# Side-chain changes in a minibinder against a CobW domain-containing protein

The target was a CobW domain-containing protein from Strongyloidea.

Target sequence: MFDVIILNEVTHEISDMAEFFKRLKVLLKENAPIVVLSRPKNPPLPVPESCLLLWRKLAPTREEIIAAAKAAQLNHTSFSAAVPISVDRFEWEKILYSGCFPAVKNTIKCTEKEIRDYCNNISGKVAFEEKLNIFLLKDS

Starting binder sequence: SSIEEDYKKAKALYGKAYIAAYQKDKDKNPIFRSPSMRKLRVALLLVLMAYEEYKKSNTPEDRKEFEEAYREFLEAFREFMEELKQ

Co-folded model of the target and the binder:
């Protein structure tokens, strides 16, 4: 029995989220939460639009996560946080060639041509806010 | 510094750590799987949650909880940045 379960950027890989939450629920101590961290379905990432097509297809909406929690008979609260990122454009280009971020590298993905064409239009630094959605799910 | 300033600083430091780790991971991303990176991610989560509770309650107890979470985050950040120098 666990005091907390943290799901870090995995909701886009779950095919039956309500059933998954039900299975996790039996592993928790009383009043222990499931904490879900996820990117928005439309993340504010400075990437070519084409790189987000698969992510948008696979990622659940906030409402879908909440509906899955309700179907698993879990109470929920949620909030968002924005993490500021600033990086030199050449370093950003290298990050994109490497597949952006490890947790989502197979779903937010660009070709070398797309990266090159996109980054050629950037001067100086790339600055944006990485948005995280946090869901606290508890048995009531 | 204020709670709001500390909250913003924790998020900014995490953003820098994440980019630095990515710049050091050229293949297989071993830095992102390290105990220090996992500890840093959990420490950030605790700061985010404590900030939300303090904003709702505005109590001395929740302020102290945030200050503890922030202090633990700074320690986790220091440990992670030392690992990157290896």

All structures and effects on binding were computed rather than measured.

## 1. Gln23His + Leu48Ala

Bearing Gln23His + Leu48Ala, the binder was predicted to bind far less strongly than the starting design, which remained the baseline. Gln23, in binder helix 1, had rested against target Glu91, and Leu48, in helix 2, against target Phe79 and Ala81. The mutant could not be placed reliably. Shortening the leucine plausibly removed hydrophobic packing, but the histidine may also have contributed.

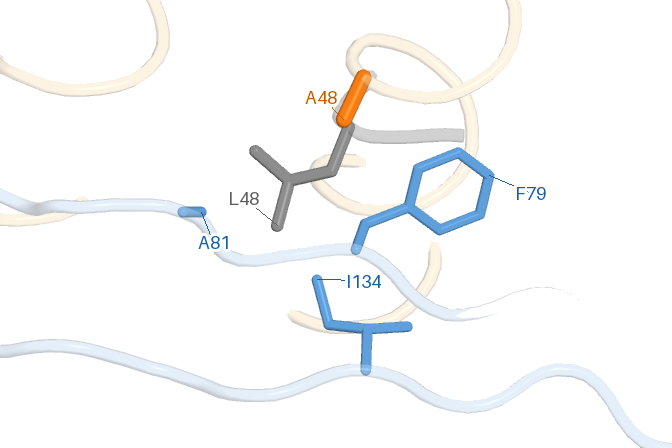
Leu48Ala, with the old side chain in gray, the new one in orange, and target Phe79, Ala81 and Ile134 in blue. Each close-up shows one of several predicted models, with close polar atoms joined by dashes; the text counts only contacts that most of the models share.

## 2. Tyr14Trp + Leu48Glu

The Tyr14Trp + Leu48Glu mutant looked like a large step backward in the prediction. Binder Tyr14 had only grazed target Val83, whereas Leu48 had occupied a nonpolar patch. No dependable binding arrangement emerged. Burying a carboxylate is costly, and both replacements of Leu48 suggested a need for hydrophobic bulk, although neither was tested alone.

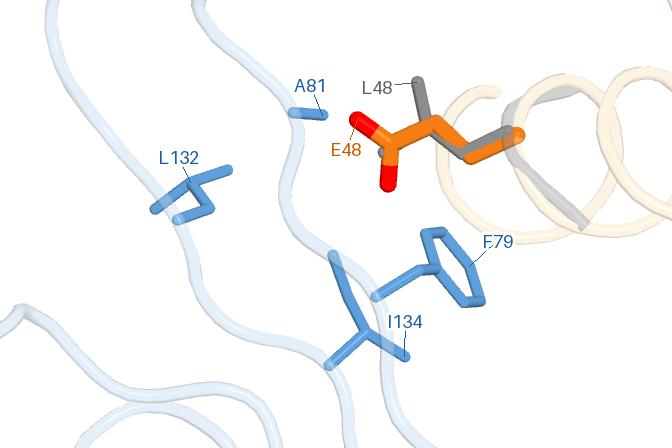
Leu48Glu, laid onto the earlier design's pose, with target Phe79, Ala81, Leu132 and Ile134.

## 3. Glu52Val

The predicted outcome of Glu52Val was no real change in binding. In binder helix 2, glutamate and valine both lay against target Phe79, suggesting that this contact needed side-chain carbon more than negative charge. The baseline kept Glu52.

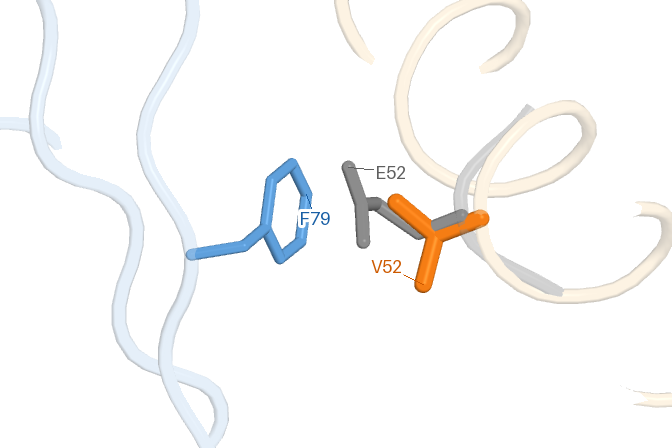
Glu52Val beside target Phe79.

## 4. Phe32Val + Glu52Thr

In the computed complex, Phe32Val + Glu52Thr bound less favorably than the baseline. In the binder's loop, Val32 still met target Pro102, as phenylalanine had. However, Thr52 scarcely reached target Phe79, and binder Leu45 lost target Leu37. Thinner packing may explain the loss, but the two changes were not separated.

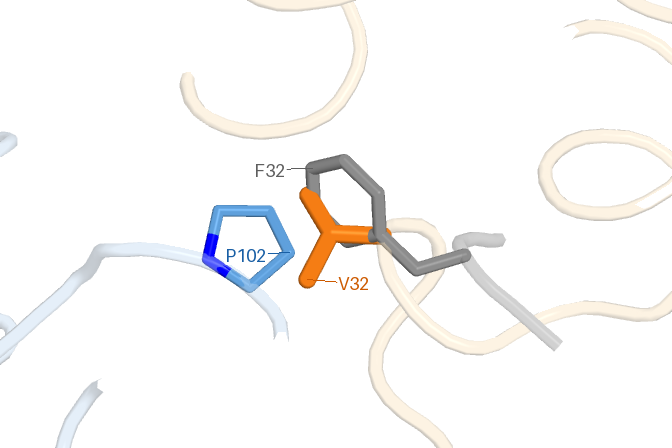
Phe32Val beside target Pro102.

## 5. Asp25Tyr + Met49Ile

The modeled complex suggested that Asp25Tyr + Met49Ile tightened binding. Binder loop position 25 made no lasting target contact in either form. In helix 2, Ile49 kept methionine's contact with target Leu136 and added Phe79, although binder Tyr22 lost packing against target Cys100 and Pro102, and Leu45 against target Leu37. A branched, less flexible side chain may have suited this nonpolar patch, but an indirect effect of Tyr25 remained possible. Both changes entered the baseline.

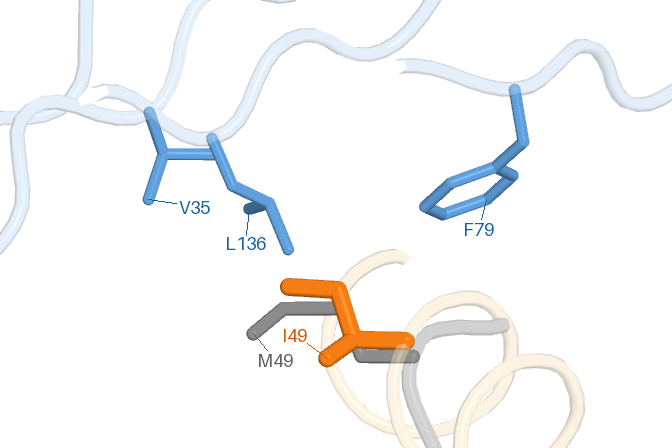
Met49Ile with target Val35, Phe79 and Leu136.

## 6. Gln23Met + Glu52Thr

The predicted affinity conferred by Gln23Met + Glu52Thr trailed that of the baseline. Binder Gln23 had only brushed target Val87 and Glu91, while methionine lay against Glu91, Lys94 and Ile95. Thr52 retained target Phe79, and further packing appeared elsewhere, so the contacts did not explain the loss. Threonine at 52 had now appeared in two weaker mutants, making it a suspect.

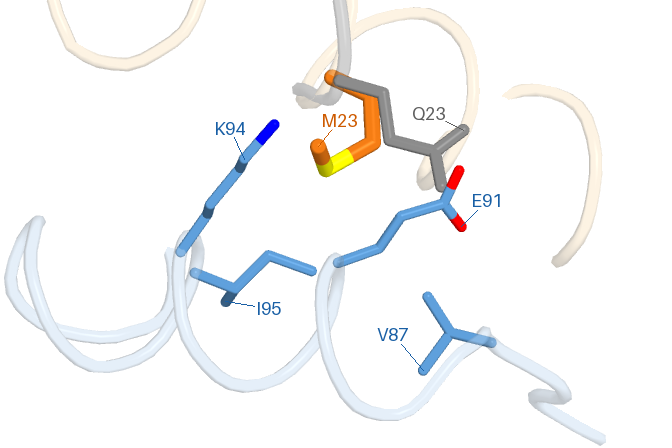
Gln23Met with target Val87, Glu91, Lys94 and Ile95.

## 7. Lys26Asn

Bearing Lys26Asn, the binder was predicted to bind with about the same strength. Binder loop residue Lys26 had sat near the similarly charged target Lys94, whereas asparagine made no persistent contact. Binder Tyr22 gained packing on target Cys100 and a hydrogen bond to the Phe101 backbone, while binder Leu48 lost target Phe79. Any relief of repulsion brought no net benefit, and Lys26 stayed.

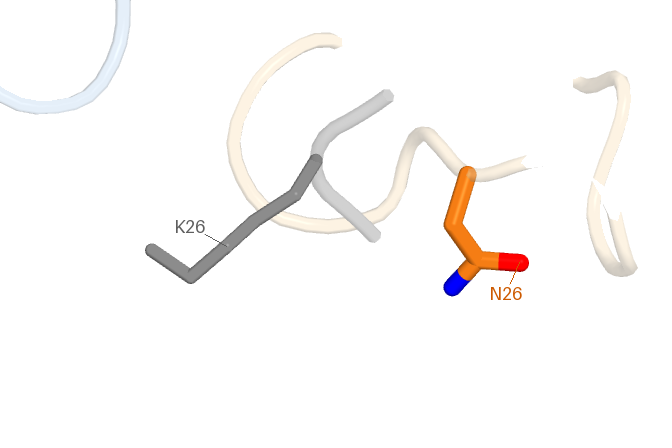
Lys26Asn, with the old binder laid onto the new pose and no target residue near enough to draw.

## 8. Lys11Phe

The Lys11Phe mutant looked like a major setback in the model. Lys11, in binder helix 1, had touched target Ala82 and hydrogen-bonded to its backbone. With phenylalanine, no trustworthy complex was found. The ring could not donate that bond and may have been too bulky or rigid beside the target strand; this mutant did not distinguish those explanations.

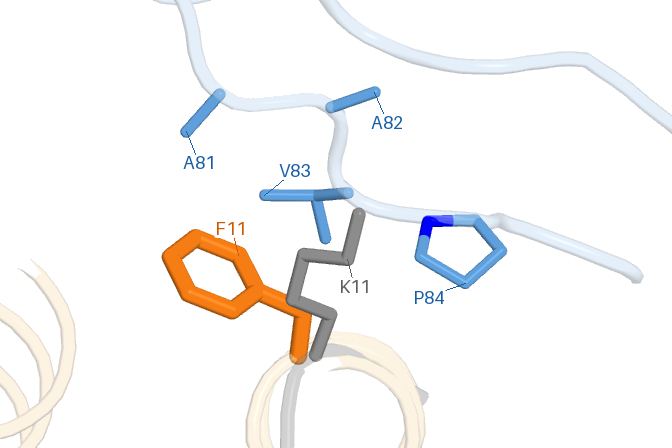
Lys11Phe with target Ala81, Ala82, Val83 and Pro84.

## 9. Tyr22Arg

The computed outcome of Tyr22Arg was a gain in binding. In binder helix 1, tyrosine had contacted target Ile95 and hydrogen-bonded to Ser98. Arginine kept Ile95, leaned on target Cys100 and hydrogen-bonded to its backbone. Binder Ile19 also gained target Ile95, and the backbone of binder Lys26 bonded to target Ser98. Arginine's long carbon stem and hydrogen-donating tip probably suited this junction of helix and loop. Arg22 joined the baseline.

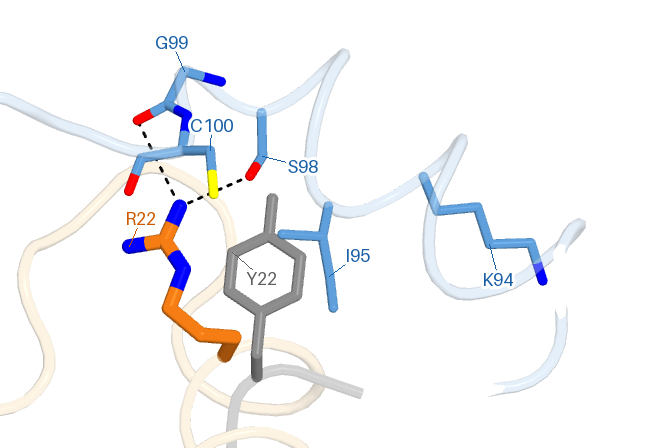
Tyr22Arg with target Lys94, Ile95, Ser98, Gly99 and Cys100.

## 10. Lys11Leu + Gln23Leu

In the predicted complex, Lys11Leu + Gln23Leu bound more favorably than the baseline. Both positions traded hydrogen bonds for packing. Leu11 gave up the bond to the target Ala82 backbone and settled against Ala82 and Val83. Leu23 gave up a bond to target Glu91 and lay across Glu91, Lys94 and Ile95. Binder Arg22 and Asn29 gained hydrogen bonds to the backbones of target Ile95 and Ala103, respectively.

Both leucines were carried forward, their separate contributions unknown. Since the lysine's bond was dispensable here, shape became the likelier problem with Phe11.

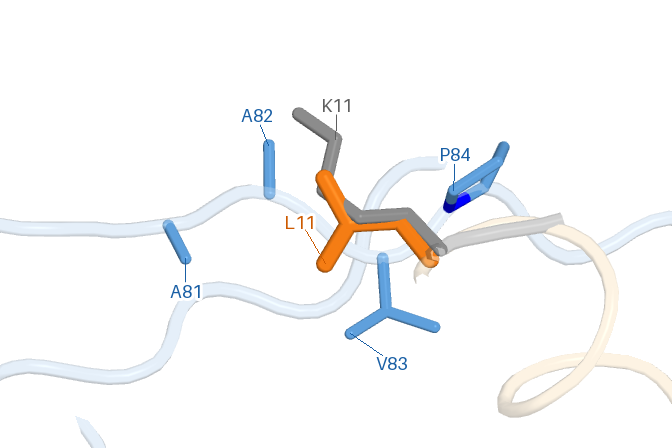
Lys11Leu with target Ala81, Ala82, Val83 and Pro84.

## 11. Asn29His + Leu45Phe + Glu52Gln

The model suggested that Asn29His + Leu45Phe + Glu52Gln loosened binding. His29 lost asparagine's hold on target Ala103, while Gln52 kept target Phe79. Binder Leu45 had covered target Ile6, Val35 and Ile134, but phenylalanine met Ile6 and Leu37. Despite new contacts elsewhere, binder Arg41 lost its hydrogen bond to target Asn8 and salt bridge with Glu9. The larger ring may have disturbed this neighbor, one helical turn away.

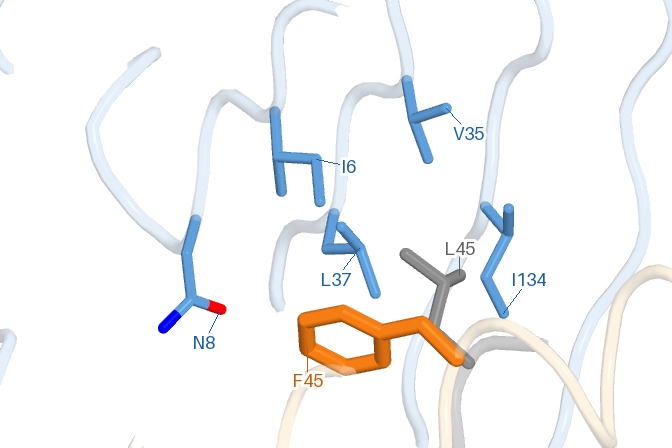
Leu45Phe with target Ile6, Asn8, Val35, Leu37 and Ile134.

## 12. Ala12Val + Leu23Tyr

The expected affinity of Ala12Val + Leu23Tyr fell below that of the baseline. Binder position 12 only skimmed target Pro84 in either form. Tyr23 hardly reached target Glu91, surrendering leucine's packing on Glu91, Lys94 and Ile95. The hydrogen bonds gained by binder Arg22 and Asn29 in mutant 10 also disappeared. The aromatic ring probably fitted this target helix less well than leucine.

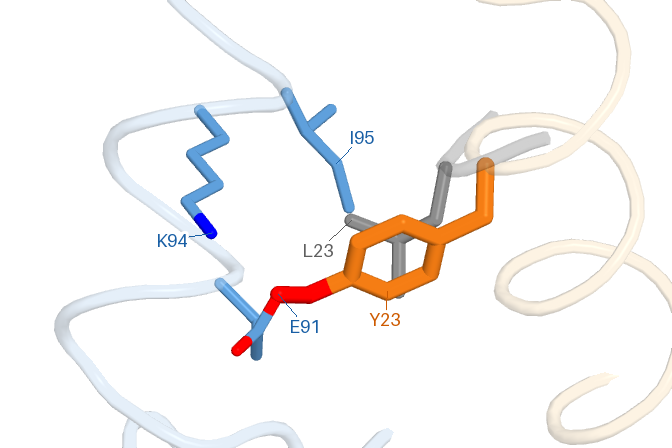
Leu23Tyr with target Glu91, Lys94 and Ile95.

## 13. Leu11Tyr + Leu23Ala

Bearing Leu11Tyr + Leu23Ala, the binder was predicted to bind far less strongly. The leucines had engaged the target strand at Ala82 and Val83 and the helix around Ile95; without them, the binder's placement was uncertain. Tyr11 echoed Phe11, supporting a poor fit for rings there, although the short Ala23 may also have cost packing.

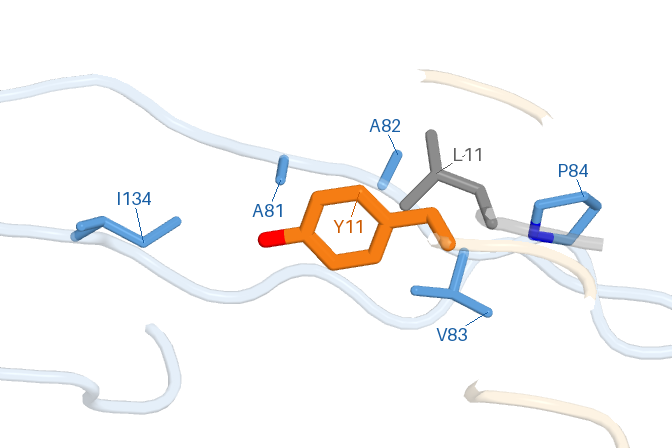
Leu11Tyr with target Ala81, Ala82, Val83, Pro84 and Ile134.

## 14. Arg41Lys + Leu45Ala

The modeled outcome of Arg41Lys + Leu45Ala was essentially unchanged binding. Lys41 preserved arginine's hydrogen bond to target Asn8 and salt bridge with Glu9, so either cation seemed adequate. Ala45 touched target Leu37 in place of Ile6, Val35 and Ile134. Binder Tyr18 gained contacts with target Ile85 and Glu130, perhaps compensating. Neither change was kept.

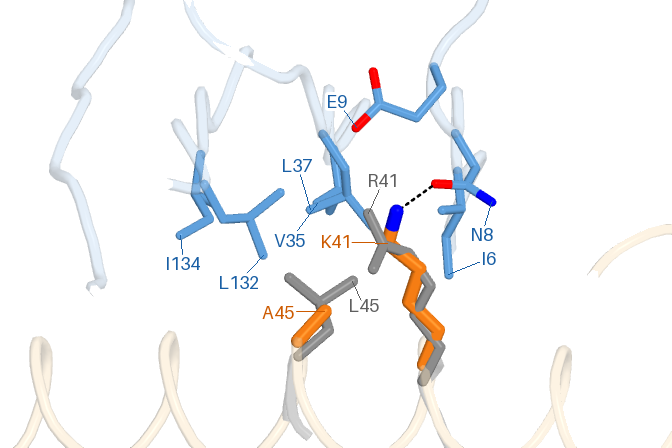
Arg41Lys + Leu45Ala with target Ile6, Asn8, Glu9, Val35, Leu37, Leu132 and Ile134.

## 15. Leu44Ala + Leu45Phe

In the computed complex, Leu44Ala + Leu45Phe bound less favorably than the baseline. Binder position 44 had no stable target contact before or after. Phe45 met target Leu37 instead of Ile6, Val35 and Ile134, and binder Arg41 lost packing against target Asn8. This second loss with Phe45 suggested excess bulk, though Ala44 might have affected the binder's own fold.

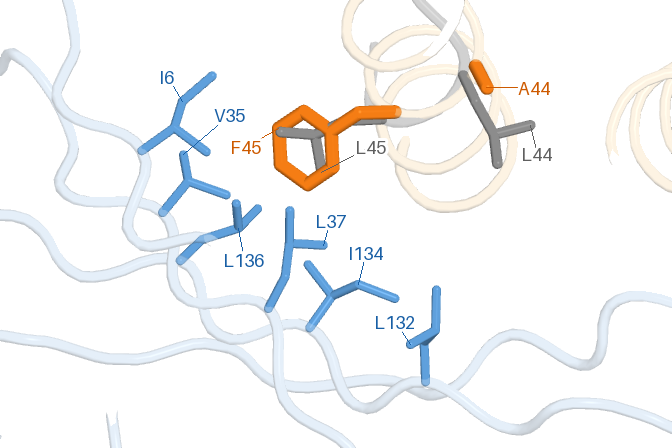
Leu44Ala + Leu45Phe with target Ile6, Val35, Leu37, Leu132, Ile134 and Leu136.

## 16. Tyr18Leu + Pro30Asn + Leu84Val

The modeled complex indicated that Tyr18Leu + Pro30Asn + Leu84Val strengthened binding. Binder Tyr18 had rested on target Phe101, whereas leucine only grazed Val83, Ile85 and Glu130. In the loop, Asn30 reached target Pro102, which proline had not. Binder position 84, in helix 3, made no regular target contact either way.

Binder Arg22 lost its bond to the target Ile95 backbone and formed a salt bridge with Glu130, while approaching the like-charged target Arg39. The smaller Leu18 may have made room for this rearrangement, but no change was isolated. All three were carried forward.

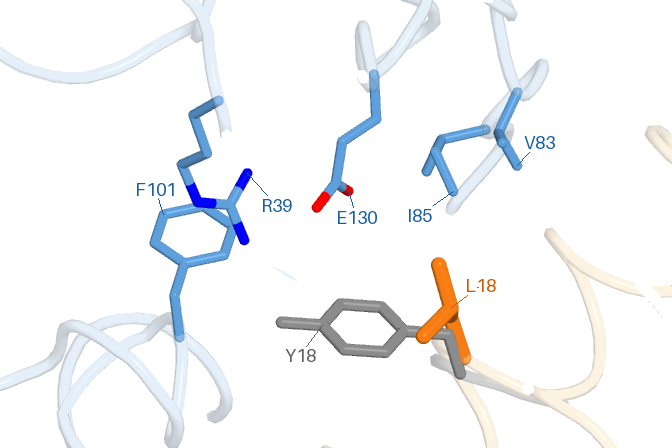
Tyr18Leu with target Arg39, Val83, Ile85, Phe101 and Glu130.

## 17. Arg41His + Val42Leu

The predicted affinity conferred by Arg41His + Val42Leu roughly equaled that of the baseline. His41 still hydrogen-bonded to target Asn8 and packed against it, but lacked arginine's contacts with Glu9 and Leu132. Binder position 42 remained at the fringe of target Ile6. The Glu9 salt bridge therefore appeared dispensable here, and the baseline stood.

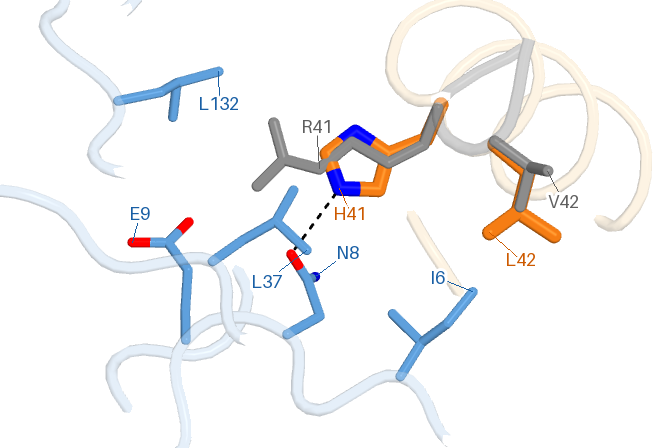
Arg41His + Val42Leu with target Ile6, Asn8, Glu9, Leu37 and Leu132.

## 18. Gly15Ile + Asp27Ser

The Gly15Ile + Asp27Ser mutant looked like a large step backward in the prediction. Gly15, in binder helix 1, had lightly touched target Val83, Pro84 and Ile85, while loop residue Asp27 had no consistent partner. The mutant yielded no reliable complex. Isoleucine probably crowded a close approach that glycine allowed, although a role for Ser27 was not excluded.

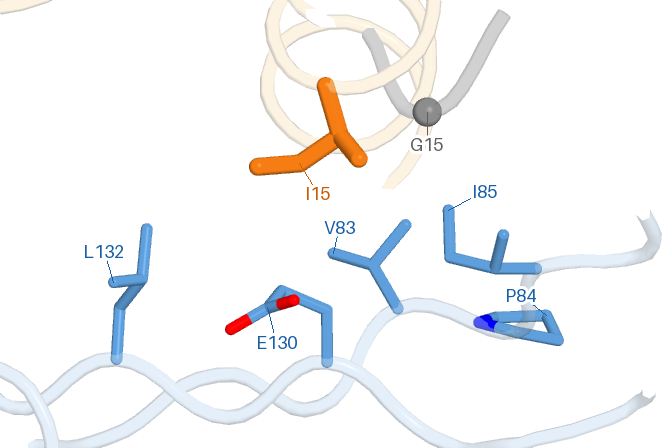
Gly15Ile with target Val83, Pro84, Ile85, Glu130 and Leu132.

## The final design

Mutant 16 was the best overall and was predicted to bind far better than the start. It carried Lys11Leu + Tyr18Leu + Tyr22Arg + Gln23Leu + Asp25Tyr + Pro30Asn + Met49Ile + Leu84Val, and its interface was modeled with confidence.

Final binder sequence: SSIEEDYKKALALYGKALIAARLKYKDKNNIFRSPSMRKLRVALLLVLIAYEEYKKSNTPEDRKEFEEAYREFLEAFREFMEEVKQ

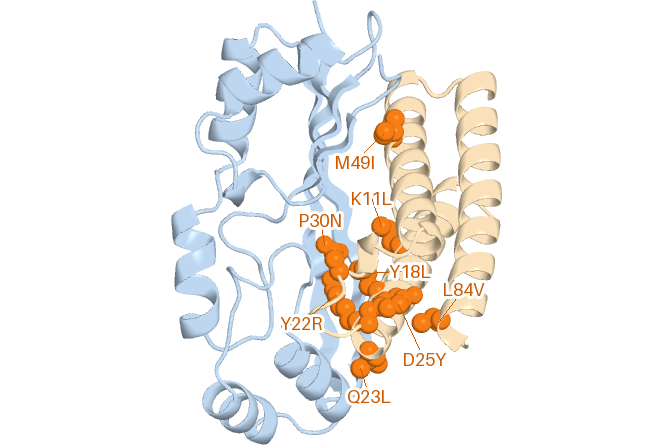
The final complex, with the target in pale blue, the binder in pale orange and side chains that differ from the start as orange spheres.

## What this target wanted from a binder

Along binder helix 1, the predictions favored aliphatic side chains: Leu11 near target Val83, Ile19 against target Ile85, Val87 and Ile95, and Leu23 against target Glu91 and Ile95. Arginine at 22 was the only improvement isolated as a single change; it finally combined packing on target Ile95 and Phe101 with a salt bridge to Glu130. In the binder's loop, Asn30 and Ile31 covered target Pro102, and Phe32 met target Asn8.

Along helix 2, the favored design laid nonpolar residues on the target's strands: Leu45 on Val35, Leu37 and Ile134, Leu48 on Ala81, and Ile49 on Leu136. Binder position 41 accepted arginine, lysine or histidine, each hydrogen-bonding to target Asn8. Position 45 tolerated alanine alongside Lys41, and position 52 accepted glutamate or valine against target Phe79.

The predictions argued most directly against an aromatic ring at binder position 11. On evidence from combined changes only, they also disfavored bulk at 15, alanine or glutamate at 48, phenylalanine at 45, threonine at 52, and rings or alanine at 23.